The target was NapD, a chaperone from Gammaproteobacteria, and the sequence used may represent only one domain of it. The site was a largely helical surface with adjoining loops, where charged side chains bordered a hydrophobic patch. The binder was a nanobody of 116 residues.

Target sequence: MNLSGILVVVPPARVEDATRALNVLPGVEVHHVEPATGRIVVVQEAETVEGEVAALCRIKALPGVMLAEMVYHVFDETPPERDAIPAEMAES

Starting nanobody: EVQLVESGGGLVQAGGSLRLFCAASGFTISNEVLAWLRQAPGKRREWVALIFSDGLPNYADSVKDRFTISRDNAKNTVSLQMNSLKPEDTAIYFCARGSFGQRALWGQGTQVTVSS

Folding the sequences together gives this model.
């Protein structure tokens, strides 16, 4: 089980649509949204490293995404508890 | 209640076309992100296409240039035009609504079978 924390940056006007789109992608879960700055933190799950890279590329291709960057990565059977991904990790 | 209902699936020859429809009830789609996903037997559900509230679409690479997602806010429907169909496109196709902070709403699916 591979888990990635991904910072997604969109224009603030796109935050609602981007969050909705991210929540429909298989293996992607939105954990934090800062509407005023357009920063969204997601956790992405994949079976393989190749799957993680493909998922990151899909997120980068969403309309309005200005940045999508892996900010942490975990290999284990239990995902990290990351409700508390720091707001400072939303800066890029 | 709040639901999505897919229609338009069926059997089609390779190279053929189908148009899927997704009707929303219990909510209006005007401010929603809608998507199509599919699941072939023995495989994980995969994303196919999505469309933002302002009509901006995005597609999986495997269907790009063959499939077109569109929305009709007046009819409260989303559609998927599928051209140049391949046997690999055989799957149950699901309509979904993205959620802000919660799980997506899913329809029950419609079967598409592409024969060679």
């Amino acid at each position: 089980m591979n888990l990635s924390g991904i910072l997604v940056v969109v224009p603030p006007a796109r935050v609602e649509d981007a969050t909705r789109a991210l929540n429909v992608l298989p293996g992607v879960e939105v954990h934090h949204v800062e509407p005023a700055t357009g920063r969204i933190v997601v956790v992405q799950e994949a079976e393989t490293v190749e799957g993680e890279v493909a998922a990151l590329c899909r997120i980068k291709a969403l309309p309005g995404v200005m940045l999508a960057e892996m900010v942490y990565h975990v290999f284990d059977e239990t995902p990290p508890e990351r409700d508390a991904i720091p707001a400072e990790m939303a800066e890029s | 209640e709040v639901q999505l209902v897919e229609s338009g699936g069926g059997l089609v020859q390779a190279g053929g076309s189908l148009r899927l429809f997704c009707a929303a009830s219990g909510f209006t789609i005007s401010n929603e992100v809608l998507a199509w996903l599919r699941q072939a037997p023995g495989k994980r559900r995969e994303w196919v296409a999505l469309i933002f509230s302002d009509g901006l679409p995005n597609y999986a690479d495997s269907v790009k240039d063959r499939f077109t997602i569109s929305r009709d806010n007046a009819k409260n429907t989303v559609s998927l035009q599928m051209n140049s169909l391949k046997p690999e496109d055989t799957a149950i196709y699901f309509c979904a609504r993205g959620s802000f902070g919660q799980r997506a709403l899913w329809g029950q699916g419609t079967q598409v079978t592409v024969s060679s």

Residues are numbered sequentially along each chain, without an antibody numbering scheme. All structures and binding effects here were computed, and experiments would be needed to confirm them.

At the start, the nanobody's CDR1 placed E32 in a salt bridge with target R20, V33 against target D17, R20 and A21, and A35 against target V24. CDR2 covered target R14, D17, L62 and P63, while CDR3 reached target E16, T19, R20 and N23. The framework also took part, with L37, R44 and W47 meeting target P26, E47 and L25, respectively. Every mutation below was in the nanobody, and each candidate was built from and compared with the working design, the best one up to that point.

The first candidate, S99->Q in CDR3, left predicted binding about the same. Both residues hydrogen-bonded to target N23 through their backbone, which may explain why the side chain mattered little. Neighboring F100 traded its contacts with target E16 and R20 for one with target V33. The mutation was not kept.

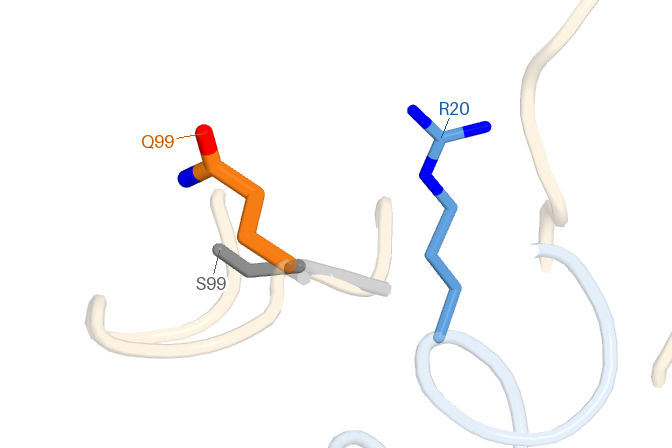
S99->Q near target R20, with the old side chain in gray, the new one in orange and the target in blue. In every panel, a dashed line is a polar contact in that particular model; the text goes by what most predictions agree on, which may be fewer bonds.

With G98->M in CDR3, the nanobody was predicted to bind far more weakly. The glycine had only grazed target R20 and V24, and the mutant could not be placed reliably on the target. Methionine may have lacked room, or the loop may have needed glycine's backbone freedom. Glycine stayed.

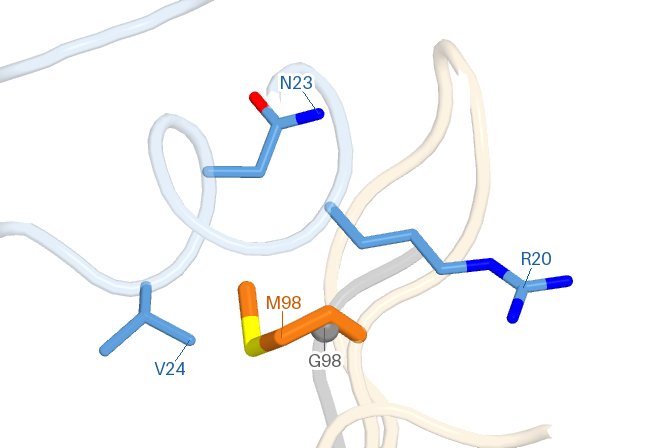
G98->M with target R20, N23 and V24.

The predicted effect of A104->P, also in CDR3, was positive. Alanine had made only a glancing contact with target N23, whereas proline rested against target V24. Its nonpolar ring suited the valine and may also have stiffened the loop. This became the working design.

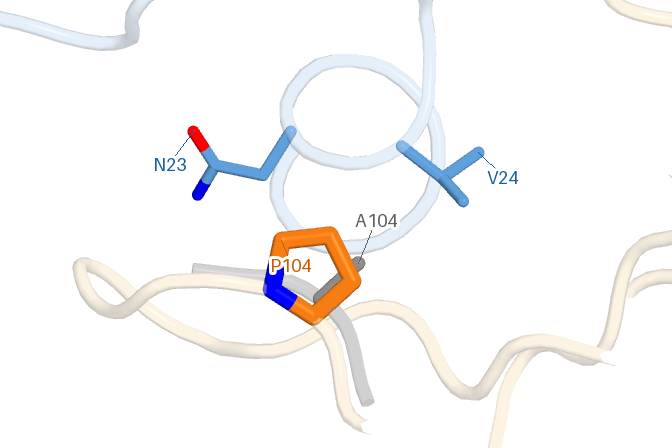
A104->P with target N23 and V24.

For L56->M in CDR2, the predicted effect was negative. Both side chains lay against target P63, but nearby F52 lost its contact with target R14. Binder D54 also moved away from the like charge of target D17, which should have helped, so the contacts explained the result only partly. Leucine was retained.

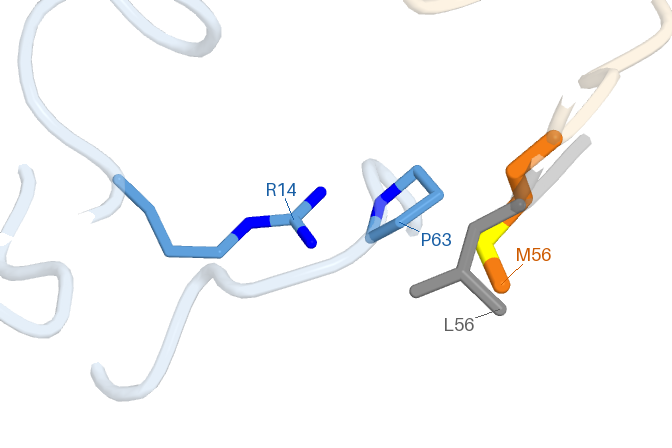
L56->M with target R14 and P63.

The next candidate combined D54->H, N58->G and Y59->N in CDR2 with A96->Q in CDR3, and was predicted to bind much more weakly. No dependable model of the complex emerged. D54 had formed a salt bridge with target R14, and N58 had touched target P63 and hydrogen-bonded to the backbone of target A61. Y59 had made no consistent contact, and A96 had just brushed target V24. The loss could not be assigned to any one mutation, and all were discarded.

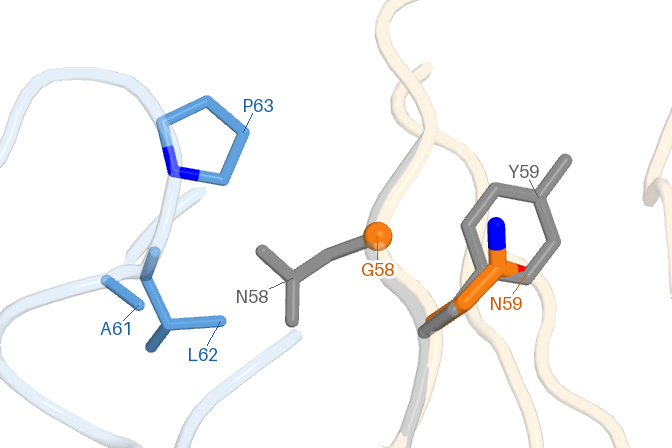
N58->G and Y59->N, overlaid on the earlier design's pose, with target A61, L62 and P63.

Together, F52->Y and L56->K in CDR2 gave a nanobody predicted to bind more tightly. Tyrosine kept the ring's contacts with target R14, D17, A21 and P63 and added a hydrogen bond to the P63 backbone. Lysine preserved leucine's contact with P63 and also lay along target R14, despite their shared positive charge. The added hydrogen bond was a plausible source of the gain, but neither mutation was tested alone. Both were carried forward.

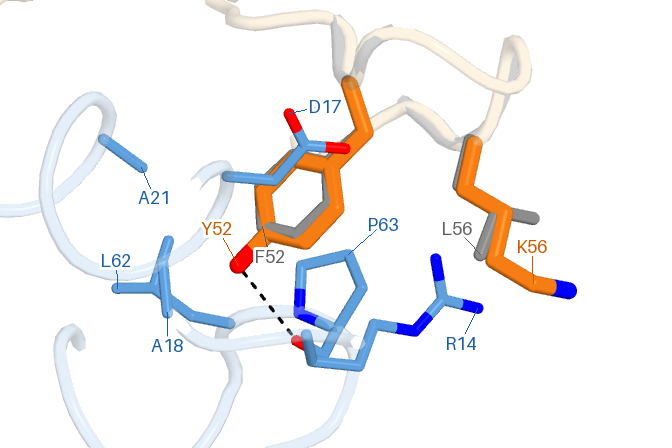
F52->Y and L56->K with target R14, D17, A21 and P63.

G101->Y in CDR3 had a positive predicted effect. Glycine had made a backbone hydrogen bond to target N23. Tyrosine instead reached target V30 and V33 and hydrogen-bonded to the backbone of the latter, while binder Q102 picked up a backbone bond to N23. A ring with a polar tip probably suited this mix of valines and accessible backbone. The mutation joined the working design.

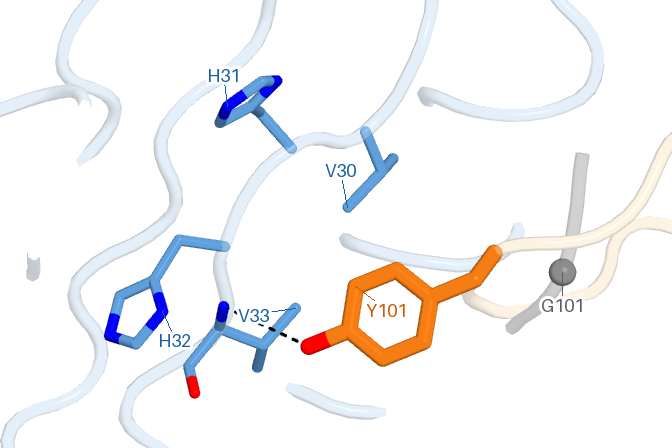
G101->Y with target V30, H31, H32 and V33.

A candidate carrying N31->Q, L50->F, G98->W and P104->S, spread over all three CDRs, had a strongly negative predicted effect. Its position on the target was uncertain, so only the old contacts could be read. N31 had skimmed target D17 and R20, and G98 had skimmed target R20 and N23. L50 had sat against target A21 and L62, and P104 against target N23 and V24. Bulk at position 98 was one suspect, given the methionine result, but the others could have contributed. None was kept.

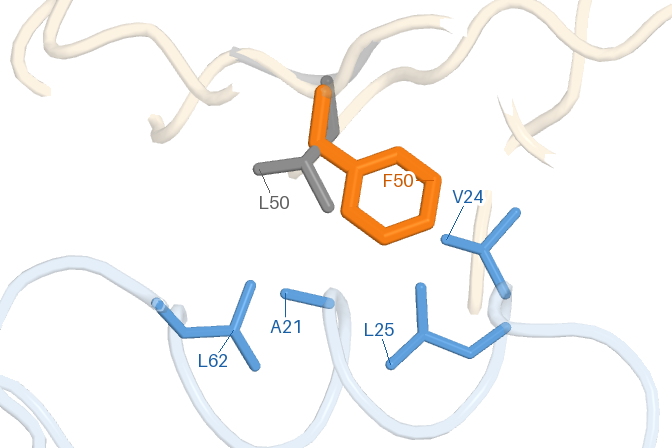
L50->F, overlaid on the earlier design's pose, with target A21, V24, L25 and L62.

After P57->A in CDR2, the nanobody was predicted to bind more weakly. Neither residue did more than graze target P63, yet binder N58 lost its contact with target L62, and Q102 lost its bond to target N23. Proline may have held CDR2 in a useful shape, and it remained.

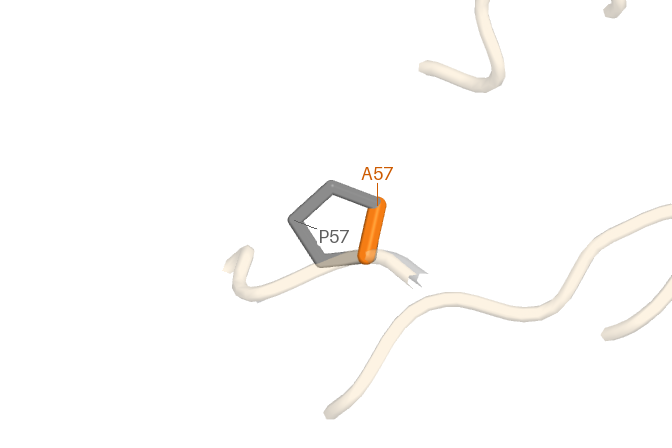
P57->A, with no target residue close enough to be drawn.

On its own, L50->F in CDR2 was predicted to make binding much weaker. Phenylalanine kept leucine's contacts with target A21 and L62 and added target V24 and L25. However, binder A35 came off V24, N58 came off L62, and Q102 lost its bond to target N23. The ring was probably too large for this hydrophobic patch, making contacts at its neighbors' expense. Leucine stayed.

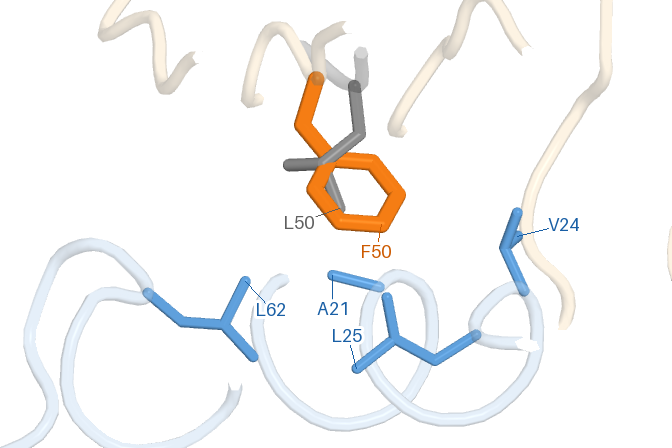
L50->F with target A21, V24, L25 and L62.

The predicted effect of N58->A in CDR2 was roughly neutral. Asparagine had touched target L62 and P63, and alanine kept only P63. Binder Y52 also lost contact with target A21, and Q102 its bond to target N23. The asparagine side chain appeared dispensable, but the working design was left unchanged.

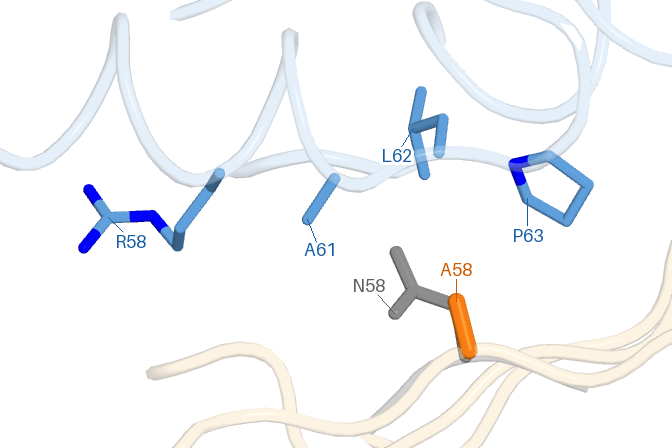
Binder N58->A with target R58, A61, L62 and P63.

Pairing S53->F in CDR2 with S99->T in CDR3 produced a candidate predicted to bind far more weakly. S53 had hydrogen-bonded to target D17 through both backbone and side chain. Phenylalanine made neither bond and instead lay against target E16, D17 and R20. Threonine kept the backbone bond to target N23 but lost serine's additional one. Binder K56 also left target R14, and F100 left target R20. Replacing a hydroxyl with a nonpolar ring beside a carboxylate was a likely cost, though it was not isolated. The pair was dropped.

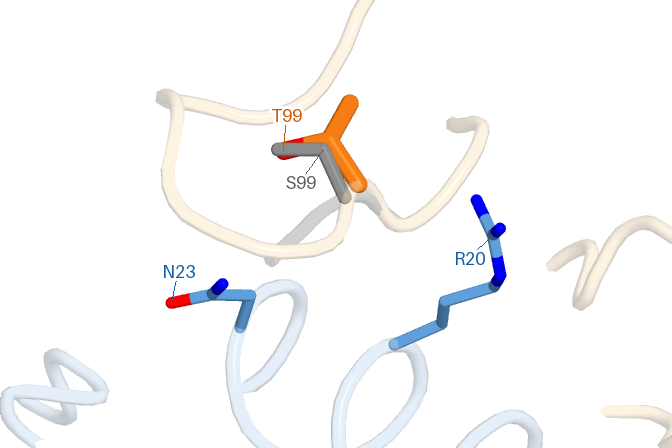
S99->T with target R20 and N23.

F100->L in CDR3 made little difference to predicted binding. Leucine still met target E16, T19 and R20, although the contact with target V33 disappeared, as did Q102's bond to target N23. An aromatic ring thus seemed unnecessary here. The mutation was not adopted at this point.

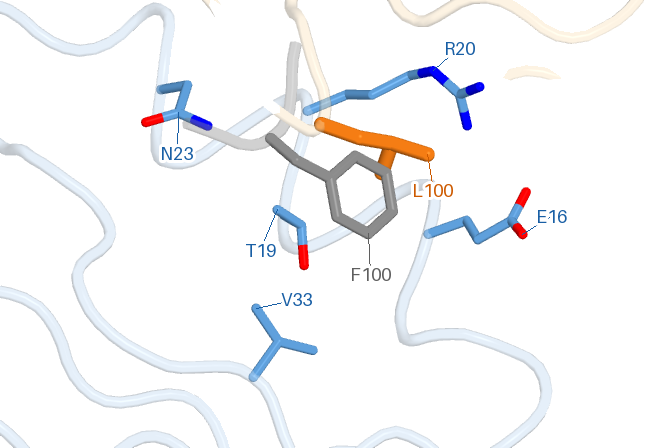
F100->L with target E16, T19, R20, N23 and V33.

For L50->M, P57->I and N58->L in CDR2, combined with Q102->R in CDR3, the predicted effect was strongly negative. Methionine added a contact with target V24 and leucine one with target A61, but isoleucine had no consistent partner and arginine lost the backbone bond to target N23. Binder N31 gained a backbone bond to target R20, and L37 reached V24 while A35 lost it. That loss echoed L50->F, and removing P57 had already proved unfavorable, so several causes were possible. The set was rejected.

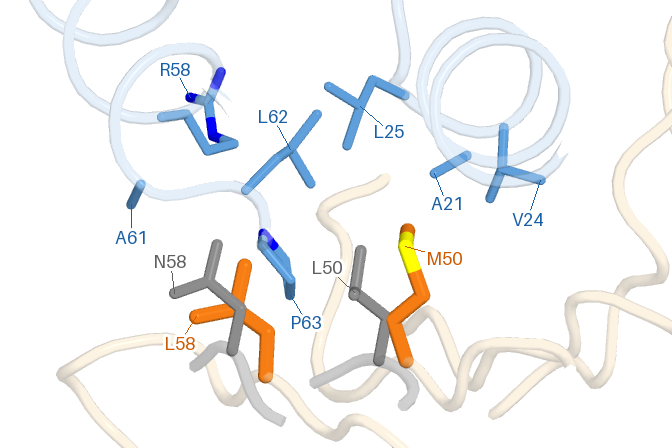
Binder L50->M and N58->L with target A21, V24, L25, A61, L62 and P63.

The candidate with Y52->W in CDR2 was predicted to bind much more weakly. Tryptophan still touched target R14, D17 and P63, but exchanged target A21 for A18 and lost the hydrogen bond to the P63 backbone. Binder K56 lost its packing against R14, and Q102 its bond to target N23. The larger ring probably fitted less well, and it lacked the hydroxyl. Tyrosine was retained.

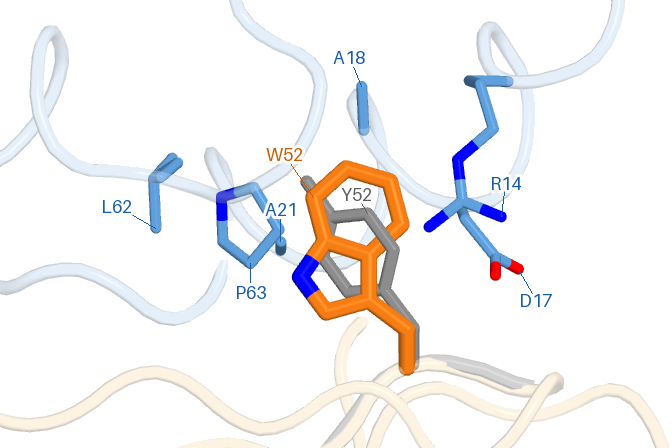
Y52->W with target R14, D17, A18, A21 and P63.

With N58->A in CDR2 and S99->E, F100->L and Q102->S in CDR3, the nanobody was predicted to bind more tightly. Alanine kept contact with target L62 but not P63, and glutamate kept only the backbone bond to target N23. Leucine held target E16, T19 and R20, released target V33 and gained a backbone bond to N23, while serine at 102 lost its own. N58->A and F100->L had each been neutral alone, so the gain may have come from the other two or from the combination. The contacts did not settle this. All four entered the working design.

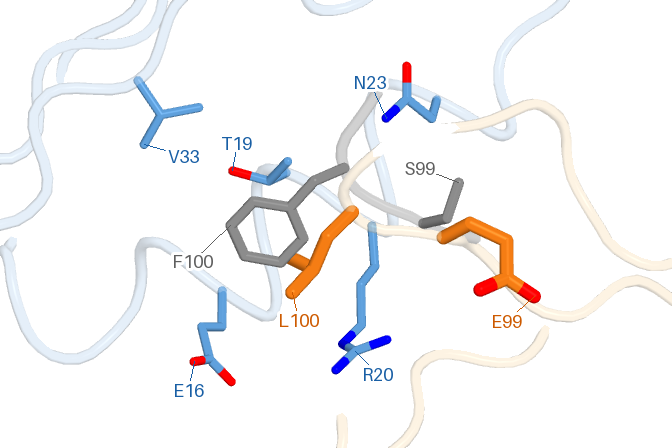
F100->L and S99->E with target E16, T19, R20, N23 and V33.

S30->R in CDR1 left predicted binding essentially unchanged. Neither residue made lasting contact with the target, so the added charge had no evident partner. Serine stayed.

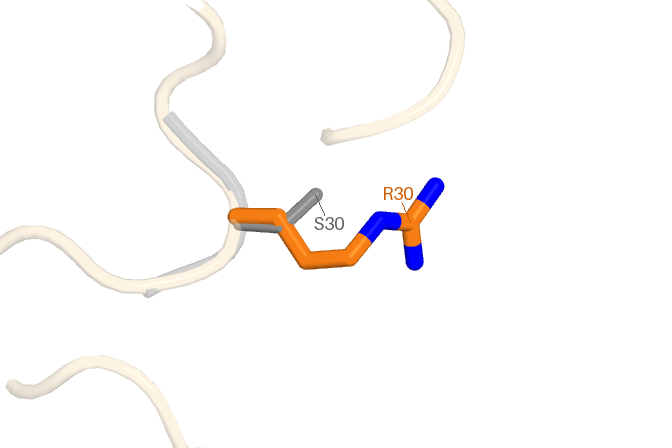
S30->R, with no target residue near enough to be shown.

For K56->Y in CDR2, the predicted effect was about neutral. Tyrosine kept the contact with target P63 and gave up both the packing and the like-charge encounter with target R14, changes that may have offset each other. Binder A58 also lost contact with target L62. Lysine was kept.

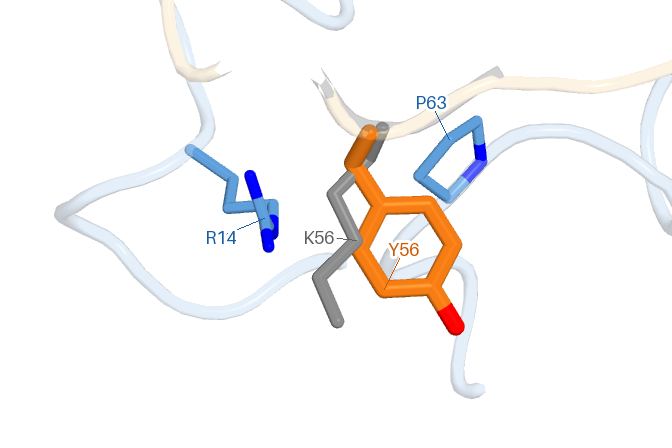
K56->Y with target R14 and P63.

The best design overall carried F52->Y, L56->K, N58->A, S99->E, F100->L, G101->Y, Q102->S and A104->P. It was predicted to bind far more tightly than the starting nanobody, and its interface was modelled with confidence. The earlier contacts of Y101 were not evident in this model, so its role there was uncertain.

Final nanobody: EVQLVESGGGLVQAGGSLRLFCAASGFTISNEVLAWLRQAPGKRREWVALIYSDGKPAYADSVKDRFTISRDNAKNTVSLQMNSLKPEDTAIYFCARGELYSRPLWGQGTQVTVSS

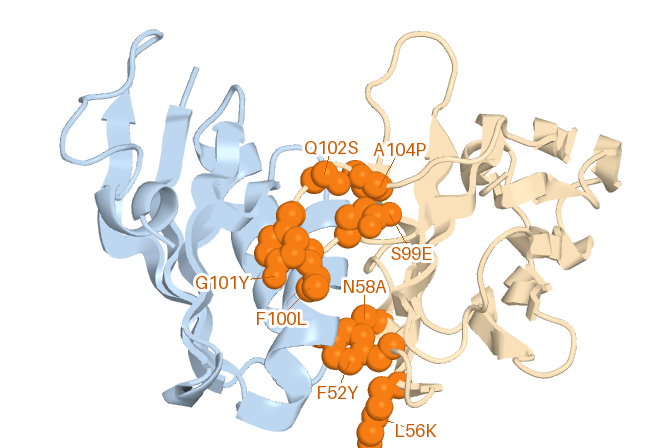
The final complex, with the target in pale blue, the binder in pale orange and side chains that differ from the start as orange spheres.

Taken together, the predictions favored closely fitting nonpolar side chains over the target's hydrophobic patch and polar partners around its rim. On the binder, that meant leucine at 50 against target A21 and L62, proline at 104 against target V24, and tyrosine at 52, hydrogen-bonded to the backbone of target P63. Every improved design preserved S53 for target D17 and the salt bridges from E32, D54 and R44 to target R20, R14 and E47, along with binder V33, A35, L37 and W47, though none of these was tested alone.

In CDR3, the predictions favored tyrosine over glycine at 101 and accepted leucine or phenylalanine at 100, with the loop's backbone bonding to target N23. Position 58 tolerated alanine, and position 56 accepted lysine or tyrosine, although methionine fared worse than leucine. The changes to avoid were bulk in place of G98, a ring at 50, tryptophan at 52, loss of P57 and, less certainly, a nonpolar ring at 53. Extra contacts did not improve predicted binding when they displaced those already in place.